Client: The target is argininosuccinate lyase from Sordariomycetes.

Target sequence: MATSNANAPAEGGIDPLMHKYNASISYDKLLYKEDILGSIAFARANAKSGIISDDEFIEIERGLWEVLKEWDTDTFTIRPNDEDIHTANERRLGEIIGKAIAGKLHTGRSRNEQVVCDMRMWLRERIYEIDKQLVAFLRVIIARAESDM

Starting minibinder: GPDAPRPGETPNQRELRIIKNTNAAISARLARIRARNAAFPNGTAPEDDPDAAADFFNNLDAYIDVLTARIRLVVAAIPFLPRVLRDKRRRGGQ

In silico complex, binder last:
């Protein structure tokens, strides 16, 4: 049973558990797409190296695309024990494809490396968006210079 | 080279050509980086490029280089348009 814990703090002021829970997932859910894409690529590499079977990879990839679709369509439900985006995605994957196969998703993967990869992927997309704006600006300069030359 | 003055080309025409060519070259580089990232049908690099999967997730430096080059071009282009407009006014252009 999912319950909201966004209510007022418990007695004694700030509820440390509620603040920690909300702050963690409330920040890193921004990385949901990067976490899914990075996990697919990692699982594919594990299948190529023989760490998981091709059939296991097929199921993992299918499930991860379904999780991404839920996020993209705003139908993903965050549960109380989803402490961060990685936990949320792993939990939902296990619900879709079963815990046994889902449990193999991150074989040999460091959580720290996962987080760094997610942040780098996110930053690359932000750079791309900024670059598009700079291109648009340059195109205005070019068009005006051509017209008034 | 390709940036050298051409016969009959004014300084403003030359600078415009350089800006256009540089802008297009930066965009082509970025498009190649992004196309390579999208074109891993199995999510792993070909055998002849064994680090491409790692480069796919760690090629942030390439994106930073593209952004840096674009910003430098923007900075170079900022004084160019006012100069073109000033030169038009001096010729009596309308």
């Amino acid at each position: 049973m999912a319950t909201s814990n966004a209510n007022a703090p418990a007695e004694g002021g700030i509820d440390p558990l509620m603040h920690k829970y909300n702050a963690s997932i409330s920040y890193d859910k921004l990385l949901y797409k990067e976490d899914i894409l990075g996990s697919i690529a990692f699982a594919r590499a594990n299948a190529k190296s023989g760490i998981i079977s091709d059939d296991e990879f097929i199921e993992i990839e299918r499930g991860l695309w379904e999780v991404l679709k839920e996020w993209d369509t705003d139908t993903f439900t965050i549960r109380p024990n989803d402490e961060d985006i990685h936990t949320a995605n792993e939990r939902r994957l296990g619900e879709i494809i079963g815990k046994a196969i889902a449990g193999k998703l991150h074989t040999g993967r460091s959580r720290n490396e996962q987080v760094v990869c997610d942040m780098r992927m996110w930053l690359r997309e932000r750079i791309y968006e900024i670059d598009k704006q700079l291109v648009a600006f340059l195109r205005v300069i070019i068009a005006r210079a051509e017209s008034d030359m | 080279g390709p940036d050298a003055p051409r016969p009959g080309e004014t300084p403003n025409q030359r600078e415009l050509r350089i800006i256009k060519n540089t802008n297009a070259a930066i965009s082509a580089r970025l498009a190649r980086i992004r196309a390579r990232n999208a074109a891993f049908p199995n999510g792993t690099a070909p055998e002849d490029d064994p680090d491409a999967a790692a480069d796919f997730f760690n090629n942030l430096d390439a994106y930073i280089d593209v952004l840096t080059a674009r910003i430098r071009l923007v900075v170079a282009a900022i004084p160019f348009l006012p100069r073109v407009l000033r030169d038009k006014r001096r010729r009596g252009g309308q």

Consultant: Every structure and outcome here is a model's prediction, plausible but not confirmed by experiment.

Client: The first step is the binder mutation p.Gln13Glu. What happens?

Consultant: Computed binding stays about the same. Both residues lie against target Met149 from helix 1, and a methionine offers the new charge no partner. The starting design remains the running best.

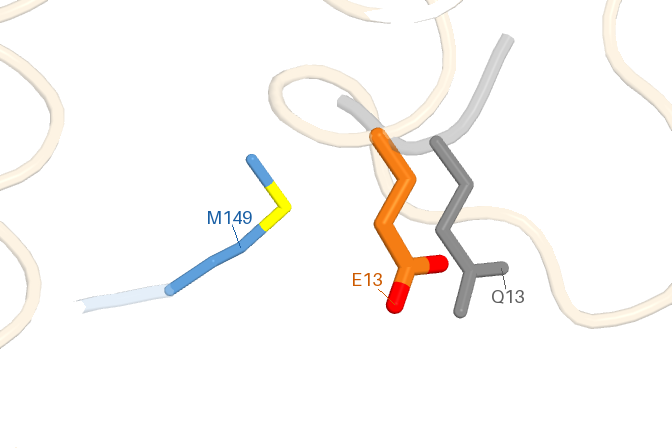
p.Gln13Glu beside target Met149, with the old side chain gray, the new one orange and target residues blue. Here and below, any dashes link polar atoms that lie close in one sampled model; only those that persist from model to model count as bonds in the text.

Client: What about p.Leu85Glu, in helix 3?

Consultant: It makes no real difference to predicted binding. Leucine rests against target Asp148. Glutamate forms a salt bridge with target Arg144 but sits near the negative Asp148, so attraction and repulsion may cancel. Leu85 stays.

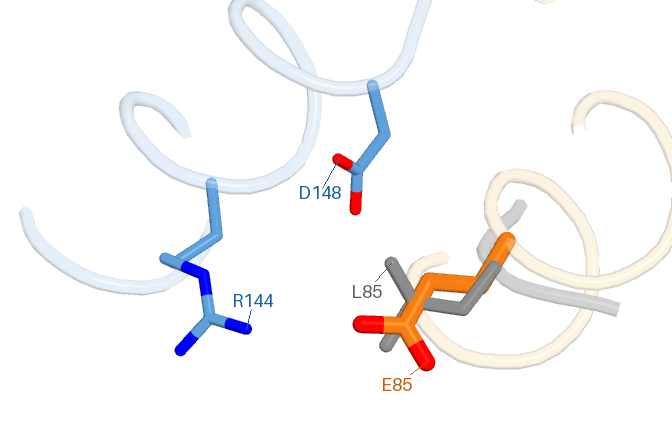
p.Leu85Glu with target Arg144 and Asp148.

Client: And p.Ile19Leu?

Consultant: The complex is predicted to be about as stable as before. Either isomer meets target Ile142 from helix 1, which suggests that this hydrophobic contact tolerates a change in branching. Ile19 is retained.

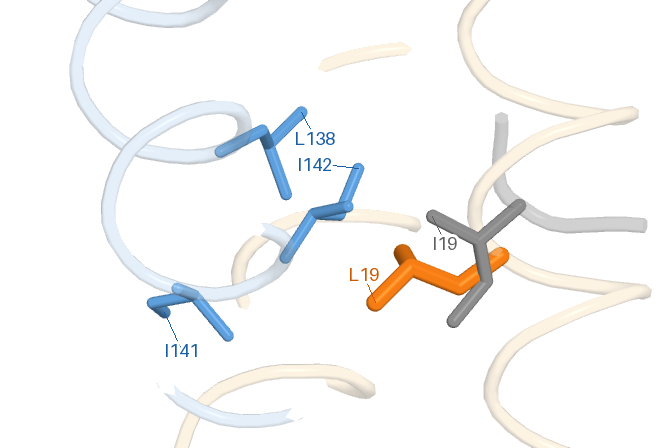
p.Ile19Leu near target Leu138, Ile141 and Ile142.

Client: What does p.Pro46Asp do?

Consultant: Computed binding holds level. Neither proline nor aspartate makes a lasting target contact from this loop position, and the running best is unchanged.

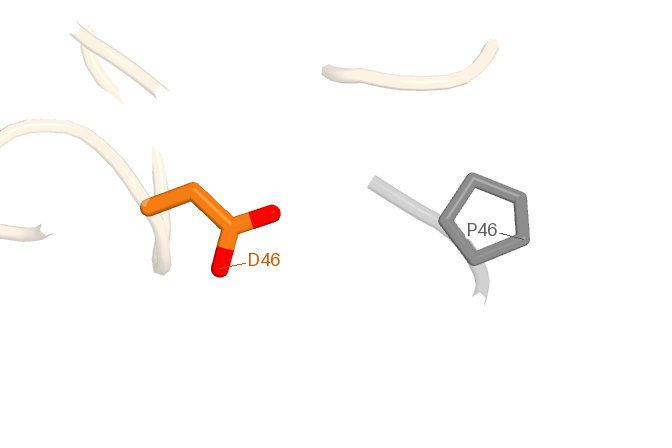
p.Pro46Asp, with the old binder overlaid on the new pose and no target residue near enough to draw.

Client: How does p.Leu81Ile fare?

Consultant: It is predicted to bind about equally well. Isoleucine keeps leucine's helix 3 contacts with target Arg144 and Ala145 and adds Ile141, while binder Asn59 settles against target Arg124. The extra contacts bring no clear benefit, so Leu81 stays.

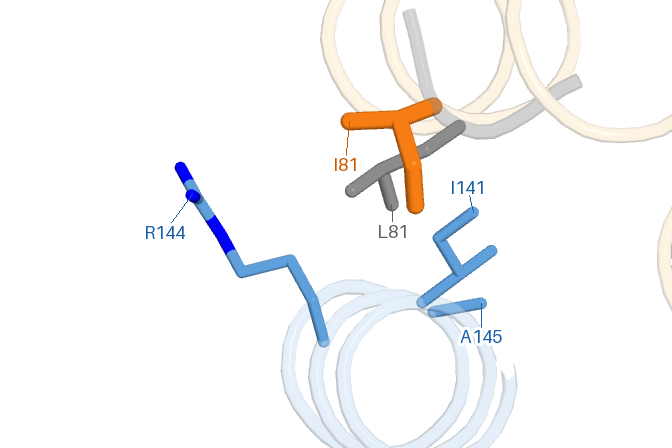
p.Leu81Ile among target Ile141, Arg144 and Ala145.

Client: Suppose we combine p.Lys20Asn/p.Asn23Tyr in helix 1?

Consultant: Predicted binding hardly moves. Lys20 lies against target Ile142 and forms a salt bridge with Glu146, whereas the shorter, neutral asparagine only grazes them. Tyrosine keeps position 23's contact with target Leu138 and adds Val135. Binder Asn59 also loses its hydrogen bond to target Arg124. Added packing may offset the lost polar contacts, but the effects cannot be separated. Neither mutation is kept.

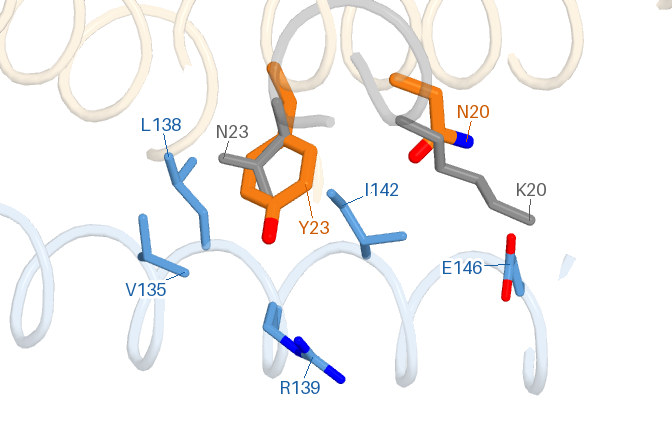
p.Lys20Asn/p.Asn23Tyr with target Val135, Leu138, Arg139, Ile142 and Glu146.

Client: What comes of p.Leu67Tyr?

Consultant: The prediction is essentially unchanged. The larger ring trades leucine's contact with target Ile127 for Ile130 and Leu134. Binder Ile71 also reaches target Leu134, and binder Asn42 meets target Trp65. This looks like one hydrophobic arrangement replacing a comparable one, and Leu67 remains.

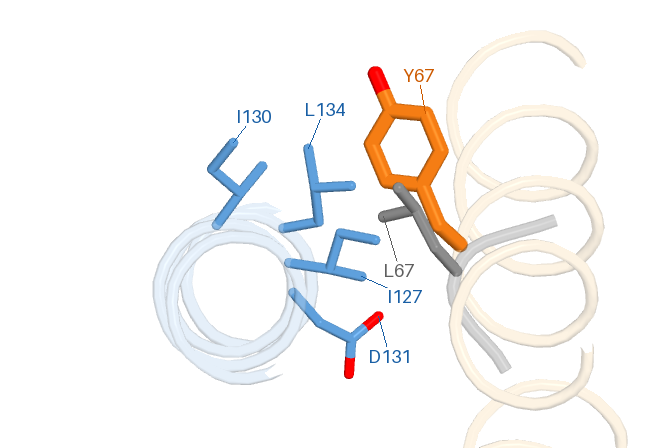
p.Leu67Tyr beside target Ile127, Ile130, Asp131 and Leu134.

Client: And p.Leu30Ala, in helix 1?

Consultant: Computed binding is much the same. Alanine gives up leucine's contacts with target Tyr128 and Asp131, but binder Tyr63 and Leu67 pick up those residues respectively, perhaps compensating. The starting design is still the running best.

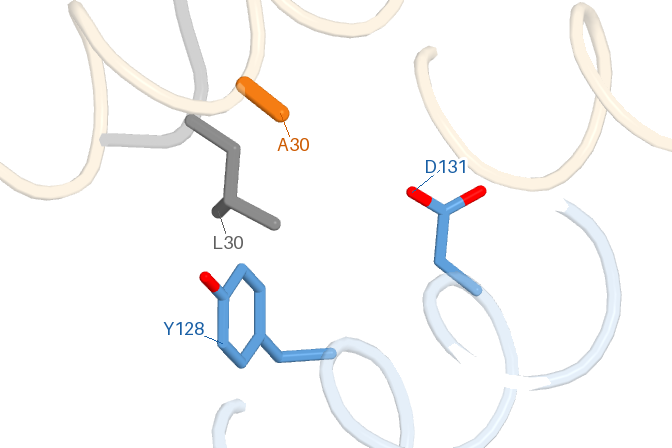
p.Leu30Ala with target Tyr128 and Asp131.

Client: What happens with p.Pro46Asp/p.Ala54Asp?

Consultant: The pair is predicted to stabilize the complex and becomes the running best. Neither loop position 46 nor position 54 in helix 2 touches the target consistently, before or after, so contacts do not explain the gain. Since p.Pro46Asp alone was neutral, Asp54 seems to matter, either by itself or together with Asp46.

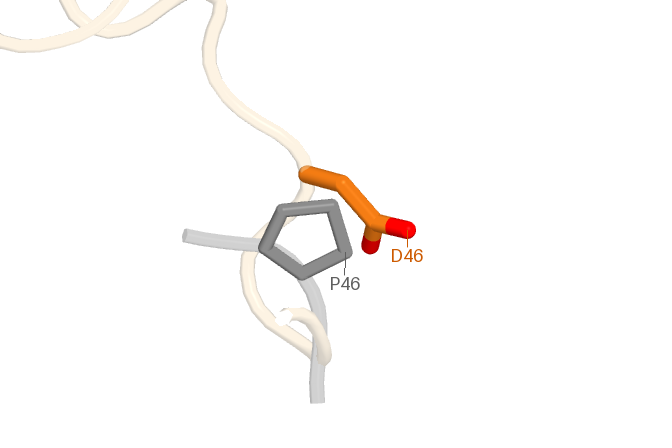
The p.Pro46Asp site, with no target residue close enough to show.

Client: On that background, how about p.Asn37Thr/p.Leu85Met?

Consultant: Predicted binding is comparable, so neither is adopted. Threonine, like asparagine, only brushes target Arg124, and methionine rests on target Asp148 as leucine does. Binder Phe40 gains a contact with target Ala45, and binder Asn59's hydrogen bond to Arg124 becomes a backbone one.

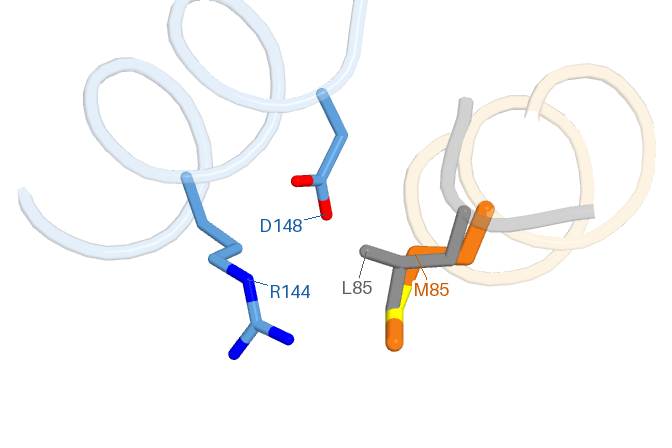
The p.Leu85Met site with target Arg144 and Asp148.

Client: What does p.Asn42Arg do?

Consultant: Computed binding goes up, and Arg42 joins the running best. At this end of helix 1, asparagine only skims target Arg44 and Trp65, while arginine lies against Trp65. Its long chain and flat, charged tip suit an aromatic ring, which may explain the gain.

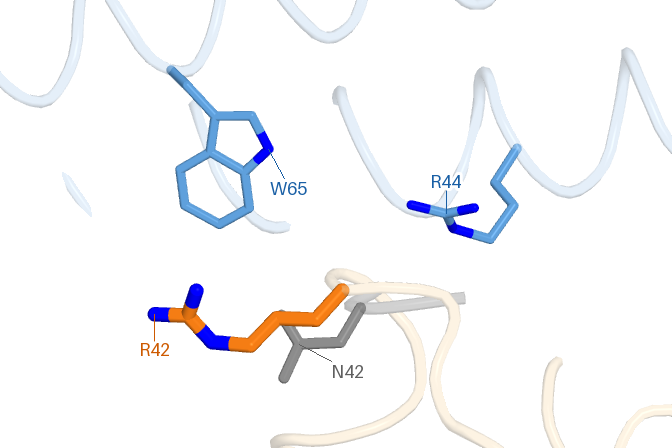
p.Asn42Arg near target Arg44 and Trp65.

Client: And p.Phe56Tyr, in helix 2?

Consultant: That is predicted to destabilize the complex. Phenylalanine nestles against target Gly38, Ala41 and Met121, with a backbone hydrogen bond to Arg124. Tyrosine keeps all but the Gly38 contact. Its hydroxyl probably fits poorly in this tight, largely nonpolar spot, so Phe56 stays.

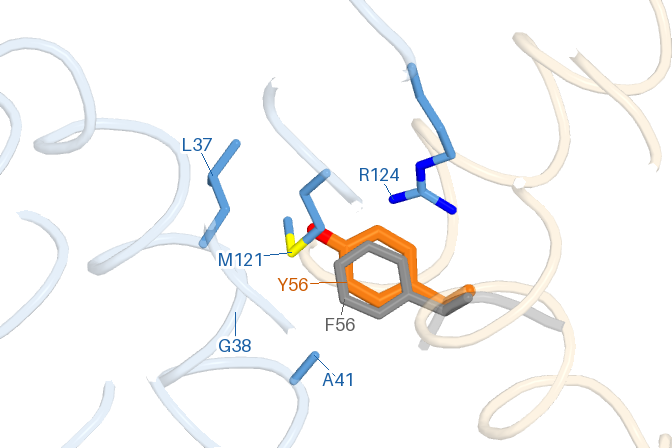
p.Phe56Tyr among target Leu37, Gly38, Ala41, Met121 and Arg124.

Client: What about p.Asn59Arg, in the loop before helix 3?

Consultant: This design is predicted to bind worse. Asparagine hydrogen-bonds to target Arg124, while arginine makes only glancing contact, plausibly because the two positive charges repel. Binder Phe40 also loses contact with target Ala41, and both it and binder Pro41 lose backbone hydrogen bonds to target Arg44. Asn59 is retained.

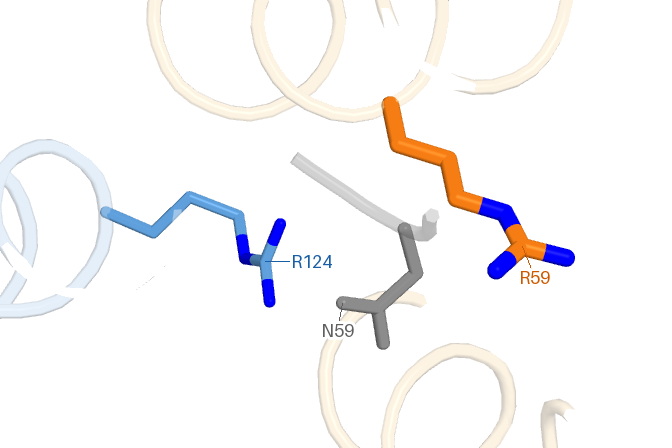
p.Asn59Arg beside target Arg124.

Client: How does p.Pro41Ala turn out?

Consultant: It is predicted to bind better and becomes the running best. Alanine keeps proline's backbone hydrogen bond to target Arg44 but drops its contact with target Ile40. Binder Asp55 and Asn59 gain backbone hydrogen bonds to target Arg124, so removing the rigid ring may let this region settle differently.

There are losses too: binder Phe40's bond to target Arg44, Phe56's contact with target Gly38, and Arg42's with target Trp65. Those contacts therefore seem dispensable here, which makes my explanation for Arg42 less certain.

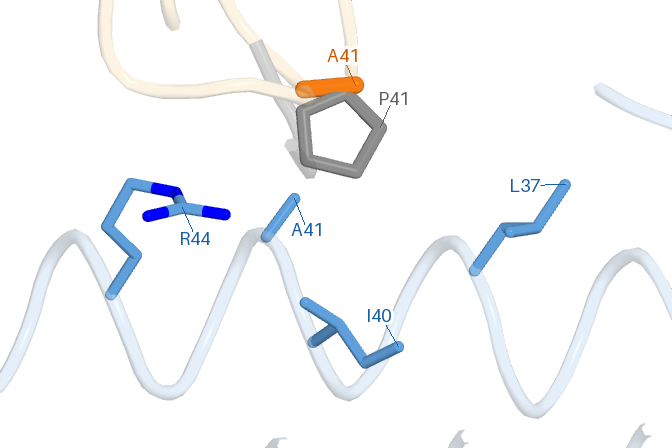
p.Pro41Ala with target Leu37, Ile40, Ala41 and Arg44.

Client: And p.Gln13Leu?

Consultant: Computed binding shows no clear shift. Leucine touches target Met149 just as glutamine and glutamate do, so this position seems indifferent to polarity. Gln13 stays.

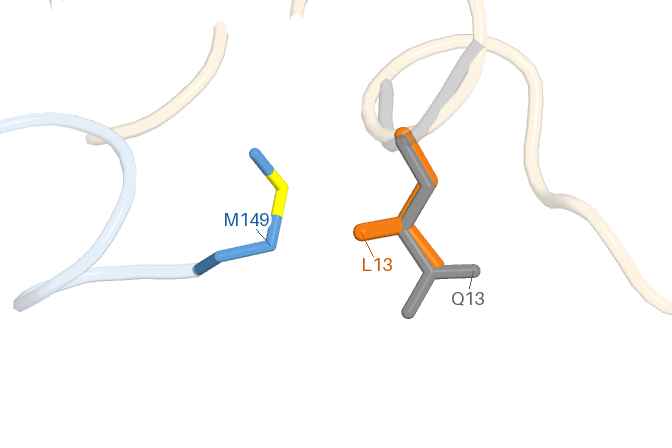
p.Gln13Leu against target Met149.

Client: What is the effect of p.Leu30His/p.Leu67Ile?

Consultant: The predicted stability of the complex is about the same. Histidine keeps leucine's contacts with target Tyr128 and Asp131, adds Ile127 and hydrogen-bonds to Asp131. Position 67 extends from target Ile127 to Ile130 and Asp131 as well. Binder Asn58 gains a backbone hydrogen bond to target Arg120, while binder Leu60 loses contact with target Arg124. The richer network yields no clear advantage, and neither mutation is kept.

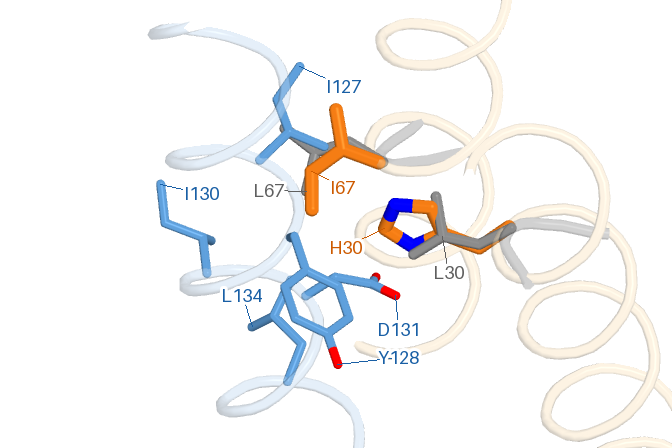
p.Leu30His/p.Leu67Ile with target Ile127, Tyr128, Ile130, Asp131 and Leu134.

Client: Which design is best overall?

Consultant: The one carrying p.Pro41Ala/p.Asn42Arg/p.Pro46Asp/p.Ala54Asp. It is predicted to bind far better than the starting design, with a confidently modelled interface.

Final sequence: GPDAPRPGETPNQRELRIIKNTNAAISARLARIRARNAAFARGTADEDDPDAADDFFNNLDAYIDVLTARIRLVVAAIPFLPRVLRDKRRRGGQ

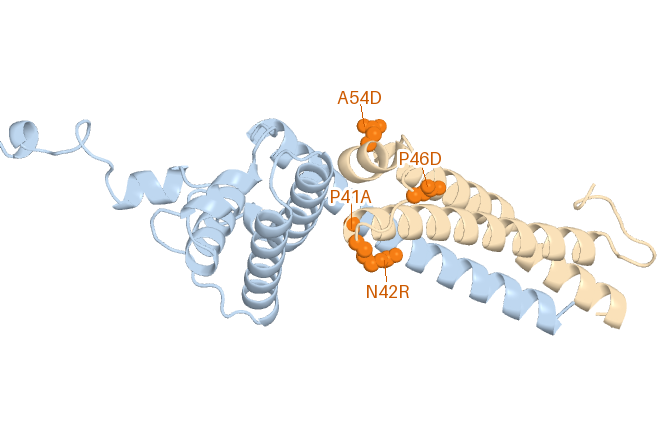
The whole final complex, with the target pale blue, the binder pale orange and side chains that differ from the start as orange spheres.

Client: So what does this target want from a binder?

Consultant: The predictions favor hydrophobic side chains along its helical stretch from Leu123 to Ala145. Binder Leu16 and Ile19 cover target Ile142, while binder Leu60, Tyr63, Leu67, Leu73, Val74, Ala77, Phe80 and Leu81 follow that stretch. Complementary charges accompany them: binder Lys20, Arg34, Arg70 and Lys88 pair with target Glu146, Glu125, Asp131 and Asp148 respectively. Most of these positions were never varied, so their roles are inferred from contacts. The substitutions tried at binder positions 13, 19, 30, 67, 81 and 85 were tolerated without a predicted gain.

The region from binder position 40 to 59 is more sensitive. Phe40, Phe56 and Phe57 gather around target Ala41, and Asp55, Phe56 and Asn59 make backbone hydrogen bonds to target Arg124. Here the predictions favor alanine over proline at binder position 41, arginine at 42, the aspartate pair at 46 and 54, a nonpolar ring at 56 and a small, neutral hydrogen-bonding residue at 59. They argue against a ring hydroxyl at 56 and against an arginine at 59 facing target Arg124.